How do you hold on to a protein surface where oily side chains sit right beside charged ones? A binder has to cover valines and aromatic rings while accommodating lysines and an aspartate. That is the problem posed by our target, an XRE-family helix-turn-helix transcriptional regulator from Bacillales. Every structure and binding outcome here comes from prediction, and none from measurement.

The target sequence: MRHWLIIARTEGEVSFTQEEIATKVNVKRQYYGMIEKGTRTPSVSLAKRIANILNFNWVIFFDSKGNNMLLSEADLHRKSEYKSDIS

Our starting minibinder: QPRVDLARGAFKQLEKMLESEDDDLEDFMDLFNVFKYTVYRVLNEDVGVSEKEKKEMKRKRKKADKIAEKFIKKEKLKAKKGGGKGKKKKNNQ

Structure prediction before any mutation:
């Protein structure tokens, strides 16, 4: 169960039903429900779309524990600073 | 060990993406870069990481580099054969 995802959907500035999110990202409600339940892992593309609507970082979908909401600093640095060569 | 857990999950998805025909290069490289930076922080910044976990991260880093090499070769072959089609998504769920 991805509790963090349920919280993001229901406790944000705007709350959504599962049906509303599923429609917005063009999947069946049952499939979105399986993502929240933790029995399905979304593609990177789908993860990005869900995260954009619910305003969180898509990377959390791929945390093996699935409940780490504190990844924002790493993601910000990844987006702007990783372009530097890493030697 | 939150960054170790993230690295494990990201690596699993990179393996899956290599076997799939549906993922584009941009999404692959975004996750690959997340993985590489996460491993860098585990090996160089995090405290309390066991030697077993460090060995795991180094092994996965080498494997991820090979996965990326294979993925890029696959994408280049698609371009030579007349360009790959856009990703397809199944309509029924």
């Amino acid at each position: 169960m991805r509790h963090w995802l349920i919280i993001a959907r229901t406790e944000g500035e705007v709350s959504f039903t599962q049906e509303e999110i599923a429609t917005k990202v063009n999947v069946k409600r049952q499939y979105y429900g399986m993502i929240e339940k933790g029995t399905r892992t979304p593609s990177v593309s789908l993860a990005k779309r869900i995260a954009n609507i619910l305003n969180f970082n898509w990377v959390i979908f791929f945390d093996s524990k699935g409940n780490n909401m504190l990844l924002s600093e790493a993601d910000l640095h990844r987006k702007s600073e990783y372009k530097s060569d890493i030697s | 060990q939150p960054r170790v857990d993230l690295a494990r999950g990201a690596f699993k998805q990179l393996e899956k993406m290599l076997e799939s025909e549906d993922d584009d290069l941009e999404d692959f490289m975004d996750l690959f870069n997340v993985f590489k930076y996460t491993v860098y922080r585990v090996l160089n910044e995090d405290v309390g990481v066991s030697e077993k976990e460090k060995k795991e991260m180094k092994r996965k880093r080498k494997k991820a580099d090979k996965i990326a090499e294979k993925f890029i070769k696959k994408e280049k072959l698609k371009a030579k054969k007349g360009g790959g089609k856009g990703k397809k998504k199944k309509n029924n769920q």

Two binder helices make the contacts. From the first, Leu6 lies against the target's Val59 and Asp63, Gln13 against its Phe62, and Met17 against its Val44. From the second, Leu31 and Val34 cover the target's Trp58, while Asp27 and Asp30 form salt bridges to its Lys48. Mutations are always in the binder, and each variant is compared with the parent sequence, the best design so far.

We begin with Leu6 to Ile, Asp27 to Asn and Leu31 to Asn. With these in place, the binder appears to fall far below the parent sequence in the model, and no reliable pose emerges. Asn27 lacks the charge that paired with the target's Lys48, and Asn31 puts an amide where leucine covered its Val44 and Trp58. Either could contribute.

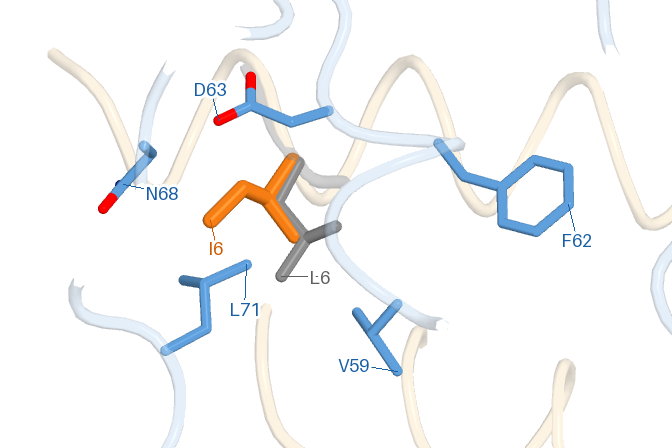
Leu6 to Ile, laid onto the earlier pose near the target's Val59 and Asp63, with the old side chain gray, the new one orange and target residues blue. Throughout, dashed lines are the polar contacts of just the one model drawn; the text goes by what most predictions agree on, which may be fewer bonds.

For Leu6 to Ile with Lys87 to Thr, the computed result is weaker binding. The pose moves, and isoleucine keeps the target's Asp63 but loses its Val59. Position 87 has no steady contact either way, so I suspect isoleucine's branching near the backbone fits less well.

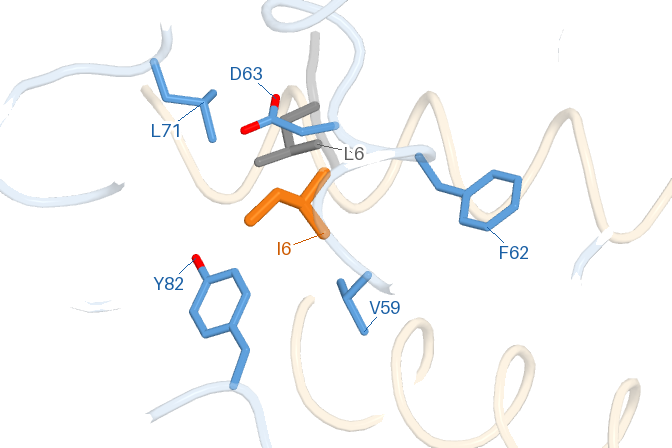
Leu6 to Ile near the target's Val59, Phe62 and Asp63.

Combine Leu6 to Ile, Leu31 to Arg and Asn91 to Gly, and we get a large predicted loss in affinity. The binder cannot be placed with confidence. Arginine may be unwelcome because it brings a charge to the target's nonpolar Val44 and Trp58.

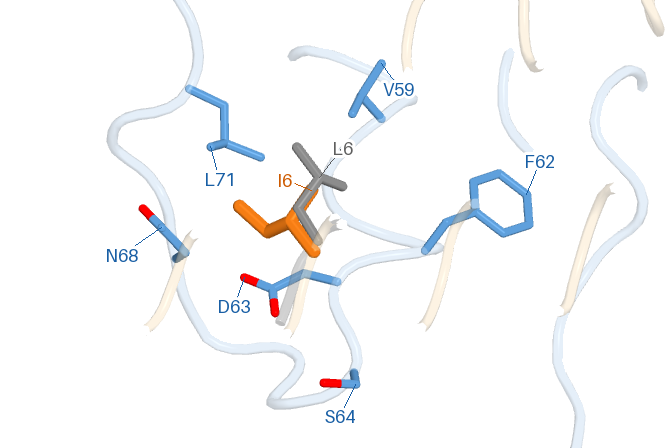
Leu6 to Ile, laid onto the earlier pose beside the target's Val59 and Asp63.

The model's verdict on Leu6 to Asn with Gln93 to Tyr is greatly reduced binding, without a dependable pose. Gln93 had no steady contact, so the likelier cause is a polar amide replacing the leucine against the target's Val59.

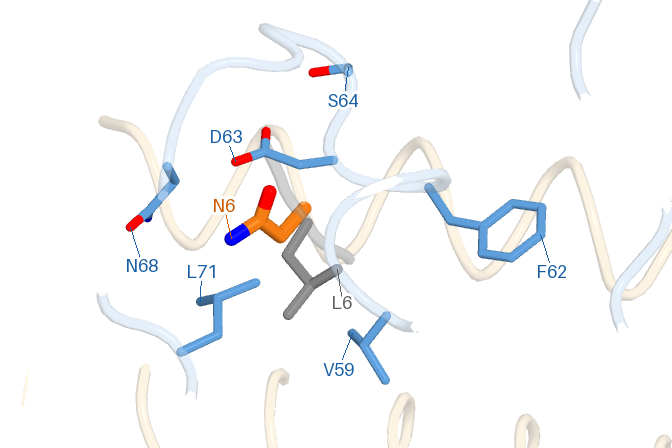
Leu6 to Asn, laid onto the earlier pose near the target's Val59, Asp63 and Ser64.

For Asp30 to Gln and Asn91 to Leu, the model reports impaired binding. Glutamine still touches the target's Trp58, but the salt bridge to its Lys48 becomes a hydrogen bond. The binder shifts, losing a hydrogen bond from Asp5 to the target's Ser64 and Val34's contact with Trp58. With position 91 making no steady contact, the missing charge probably matters.

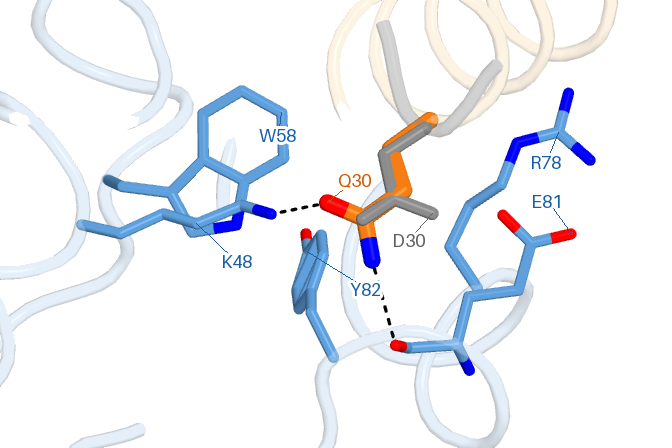
Asp30 to Gln beside the target's Lys48 and Trp58.

With Gln13 to Val and Asn33 to Tyr, the binder is expected to underperform the parent sequence badly, and its placement is uncertain. Valine may be too short to lie along the target's Phe62 as glutamine did. Asn33 had no steady contact, though a bulky tyrosine could interfere.

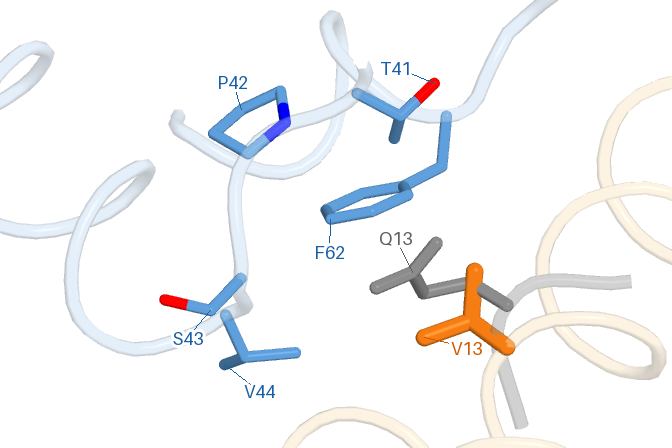
Gln13 to Val near the target's Val44 and Phe62.

Tyr37 to Ser with Lys58 to Arg gives tighter computed binding, and this variant becomes the parent sequence. The pose shifts, but neither binder position holds a steady contact before or after, so the contacts don't explain the gain.

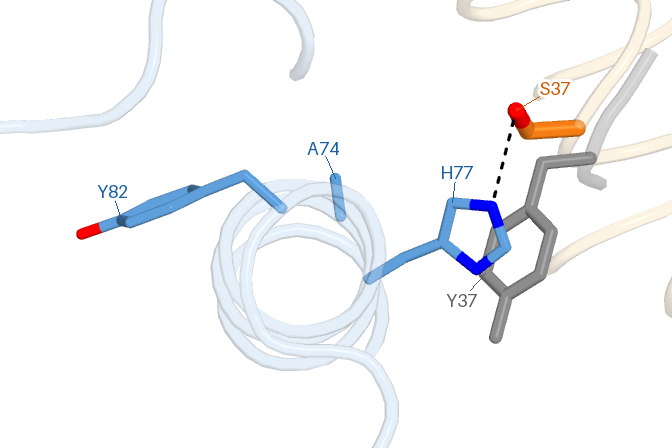
Tyr37 to Ser with the target's Ala74, His77 and Tyr82.

Next come Gly9 to Val, Asp27 to Lys and Val34 to Tyr: a steep drop in predicted affinity, with no trustworthy pose. Lysine would face the like charge of the target's Lys48. The other two add bulk, where glycine grazed the target's Phe62 and valine met its Trp58 and Val59. Repulsion and crowding are both plausible.

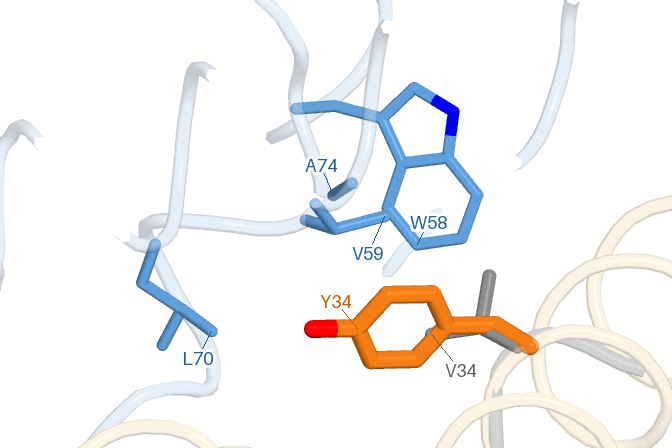
Val34 to Tyr, laid onto the earlier pose near the target's Trp58 and Val59.

On Arg3 to Lys with Gln13 to Ser, the computed verdict is much reduced binding. Position 3 makes no steady contact, and serine still reaches the target's Phe62, although the pose changes. Perhaps so small a side chain covers the ring less well.

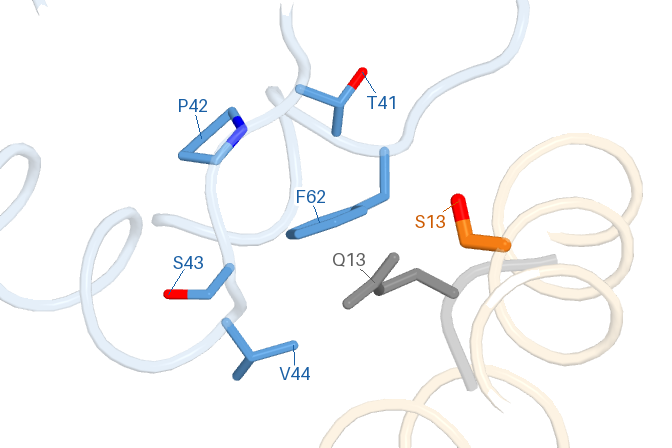
Gln13 to Ser near the target's Phe62 and Val44.

Given Asp5 to Pro, Lys62 to Arg and Glu75 to Gln, the model returns improved binding, and we carry all three forward. Asp5 sat close to another negative charge, the target's Asp63. Proline removes that pairing, keeps contact with the target's Lys65, and restores backbone hydrogen bonding with its Ser64, which the parent sequence had lost. Proline also often suits the start of a helix. The other two positions have no steady contacts, making proline the likeliest, though unproven, cause.

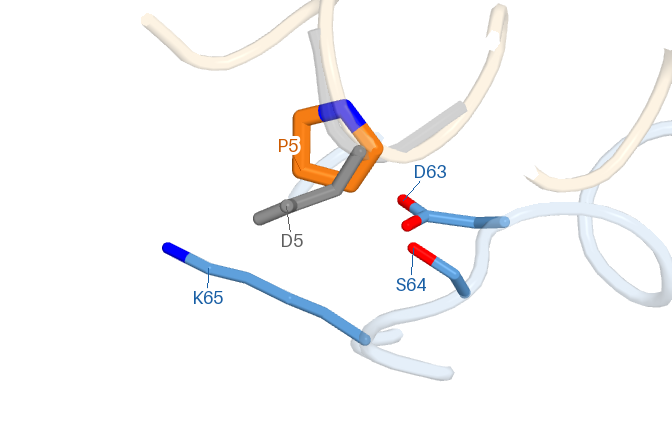
Asp5 to Pro beside the target's Asp63, Ser64 and Lys65.

With Leu6 to Asn and Arg41 to Asn, the modelled binder falls well short of the parent sequence. Asn6 hydrogen-bonds to the target's Ser64 but gives up leucine's contacts with its Val59, Phe62 and Asp63. The pose moves and Pro5 loses its contacts, while position 41 has no steady partner. One hydrogen bond seems poor compensation for that packing.

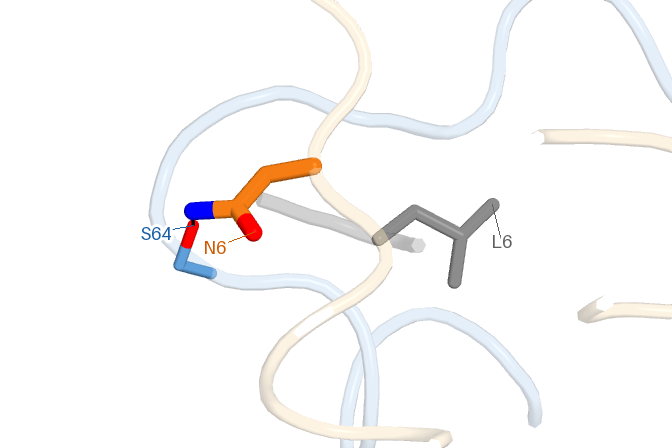
Leu6 to Asn near the target's Ser64, with the old binder laid onto the new pose.

For Asp24 to Ser with Lys73 to Pro, we compute tighter binding, and both join the parent sequence. Neither the loop position 24 nor position 73 in the third helix steadily touches the target, so the contacts offer no reason.

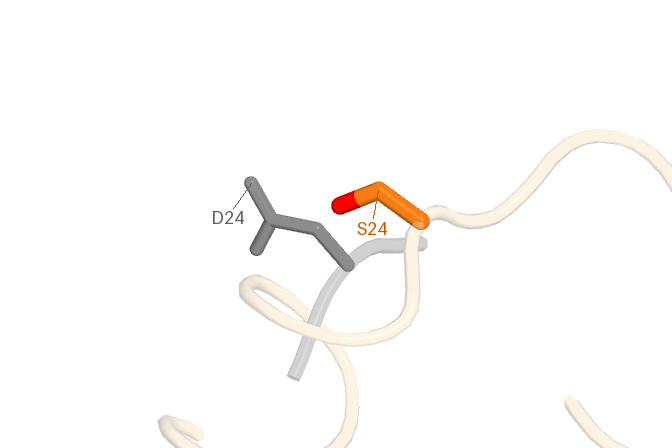
Asp24 to Ser, with no target residue close enough to draw.

Pro5 to Asp with Gln13 to Glu brings a large predicted loss in affinity. Aspartate again sits near the target's Asp63, and the backbone-to-backbone hydrogen bond with its Ser64 goes. Glu13 still meets the target's Phe62, but Leu31 no longer does. Both new charges may cost something, since an aromatic face is a poor partner for a carboxylate.

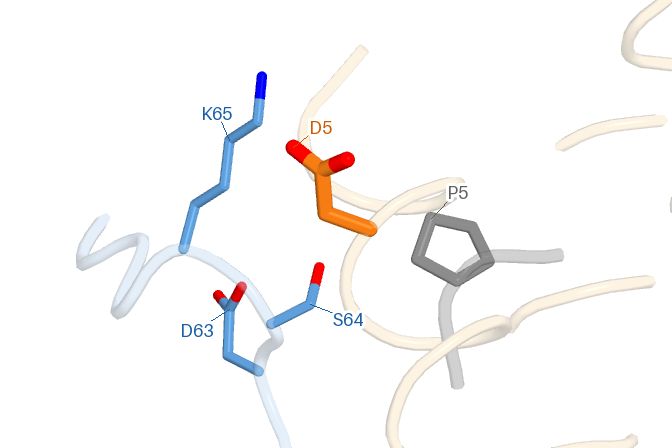
Pro5 to Asp beside the target's Asp63, Ser64 and Lys65.

The predicted verdict on Leu6 to Asn with Leu31 to Lys is sharply reduced binding, and no convincing pose appears. Leu6 covered the target's Val59, and Leu31 its Val44, Trp58 and Phe62. Making both polar presumably strips away much of the hydrophobic contact.

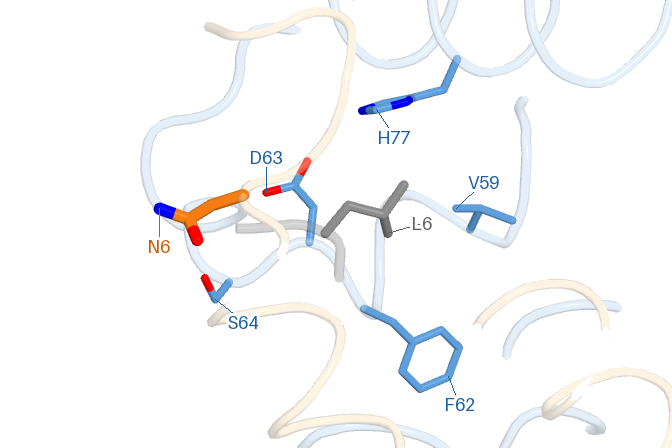
Leu6 to Asn, laid onto the earlier pose near the target's Val59, Phe62 and Asp63.

For Ala10 to Phe, Asp27 to Met and Arg41 to Gln, modelled binding is severely impaired, and the pose is unresolved. Methionine cannot form a salt bridge with the target's Lys48, and phenylalanine may not fit where alanine brushed its Phe62. Arg41 had only skimmed the target's Ser80.

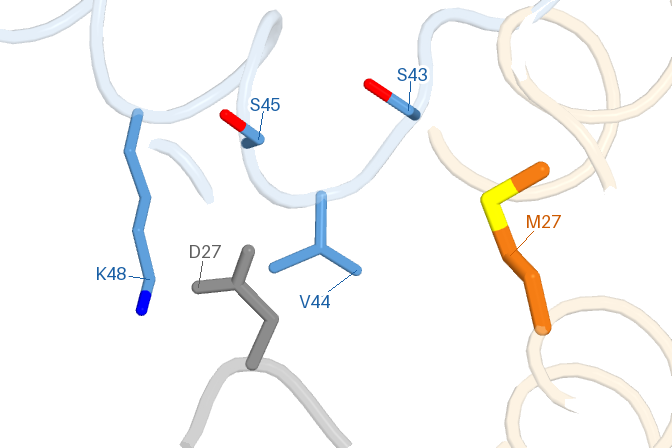
Asp27 to Met, laid onto the earlier pose near the target's Val44, Ser45 and Lys48.

With Leu6 to Glu and Ala10 to Arg, the binder is predicted to trail the parent sequence by far, and finds no settled position. Glutamate would put a negative charge by the target's Val59 and Asp63, while arginine may crowd its Phe62.

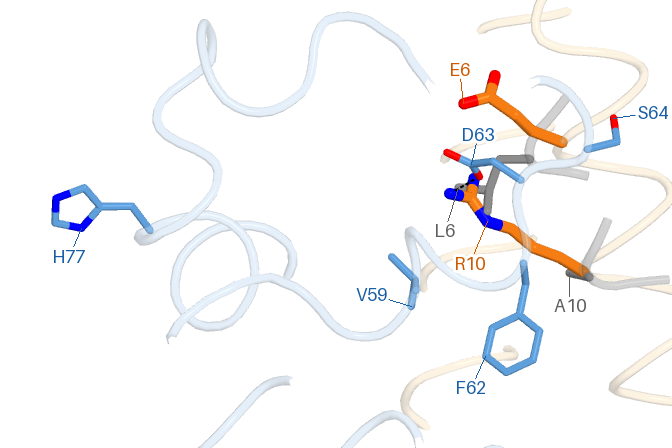
Leu6 to Glu and Ala10 to Arg near the target's Val59, Phe62 and Asp63.

Arg8 to Phe, Gln13 to Asp and Val34 to Ala give much weaker computed binding, with no credible pose. Arg8 only grazed the target's Ser64. More likely, the short, charged aspartate suits its Phe62 poorly, or alanine leaves a gap over its Trp58 and Val59.

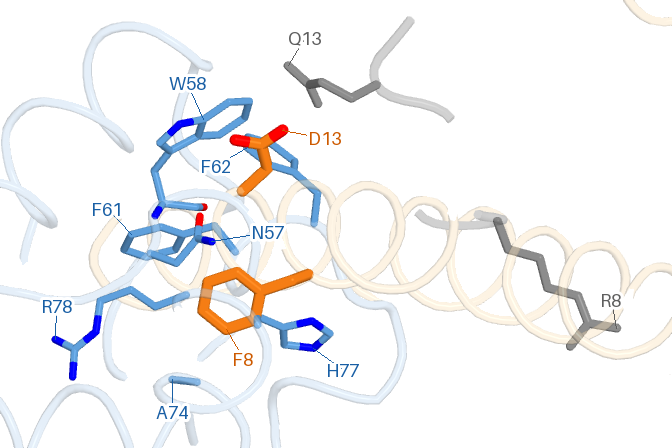
Gln13 to Asp and Arg8 to Phe, laid onto the earlier pose, with the target's Trp58, Phe61 and Phe62.

Take Gln13 to Glu with Asp27 to Glu, and predicted affinity falls steeply. The pose shifts, though Glu13 stays against the target's Phe62. Glu27 still touches the target's Val44 and Ser45 and hydrogen-bonds to the Ser45 backbone, but the salt bridge to its Lys48 is gone. Length may therefore matter alongside charge, although Glu13 could account for the loss too.

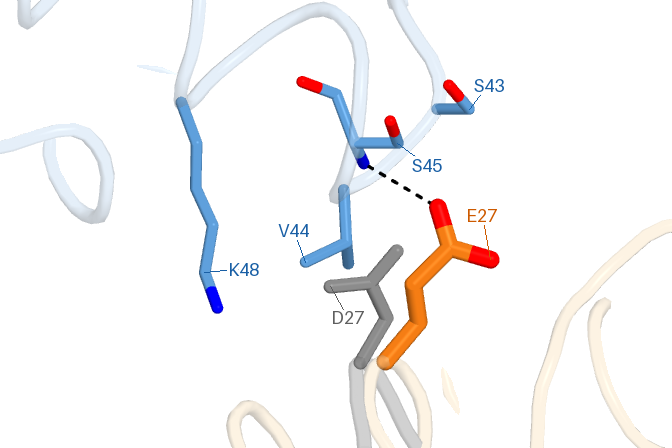
Asp27 to Glu beside the target's Val44, Ser45 and Lys48.

The best design overall, then, carries Asp5 to Pro, Asp24 to Ser, Tyr37 to Ser, Lys58 to Arg, Lys62 to Arg, Lys73 to Pro and Glu75 to Gln. It is predicted to bind far better than the starting design, with a confidently modelled interface.

Its sequence: QPRVPLARGAFKQLEKMLESEDDSLEDFMDLFNVFKSTVYRVLNEDVGVSEKEKKEMRRKRRKADKIAEKFIPKQKLKAKKGGGKGKKKKNNQ

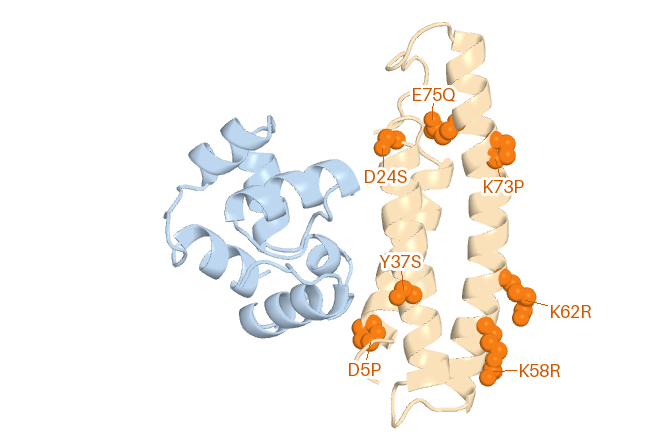
The final complex, with the target pale blue, the binder pale orange and side chains that differ from the start as orange spheres.

So what does this target want? Mutations always came in groups, so the lesson for any single position is an inference. The predictions favor nonpolar binder side chains over the target's Val44, Trp58, Val59 and Phe62: leucines at 6 and 31, valine at 34, and the untested methionine at 17. They favor long, neutral glutamine at 13, aspartates at 27 and 30 to pair with the target's Lys48, and proline at 5 beside its Ser64. They argue against polar replacements for the leucines, bulk at 9 and 10, losing either salt bridge, and negative charge next to the target's Asp63 or Phe62.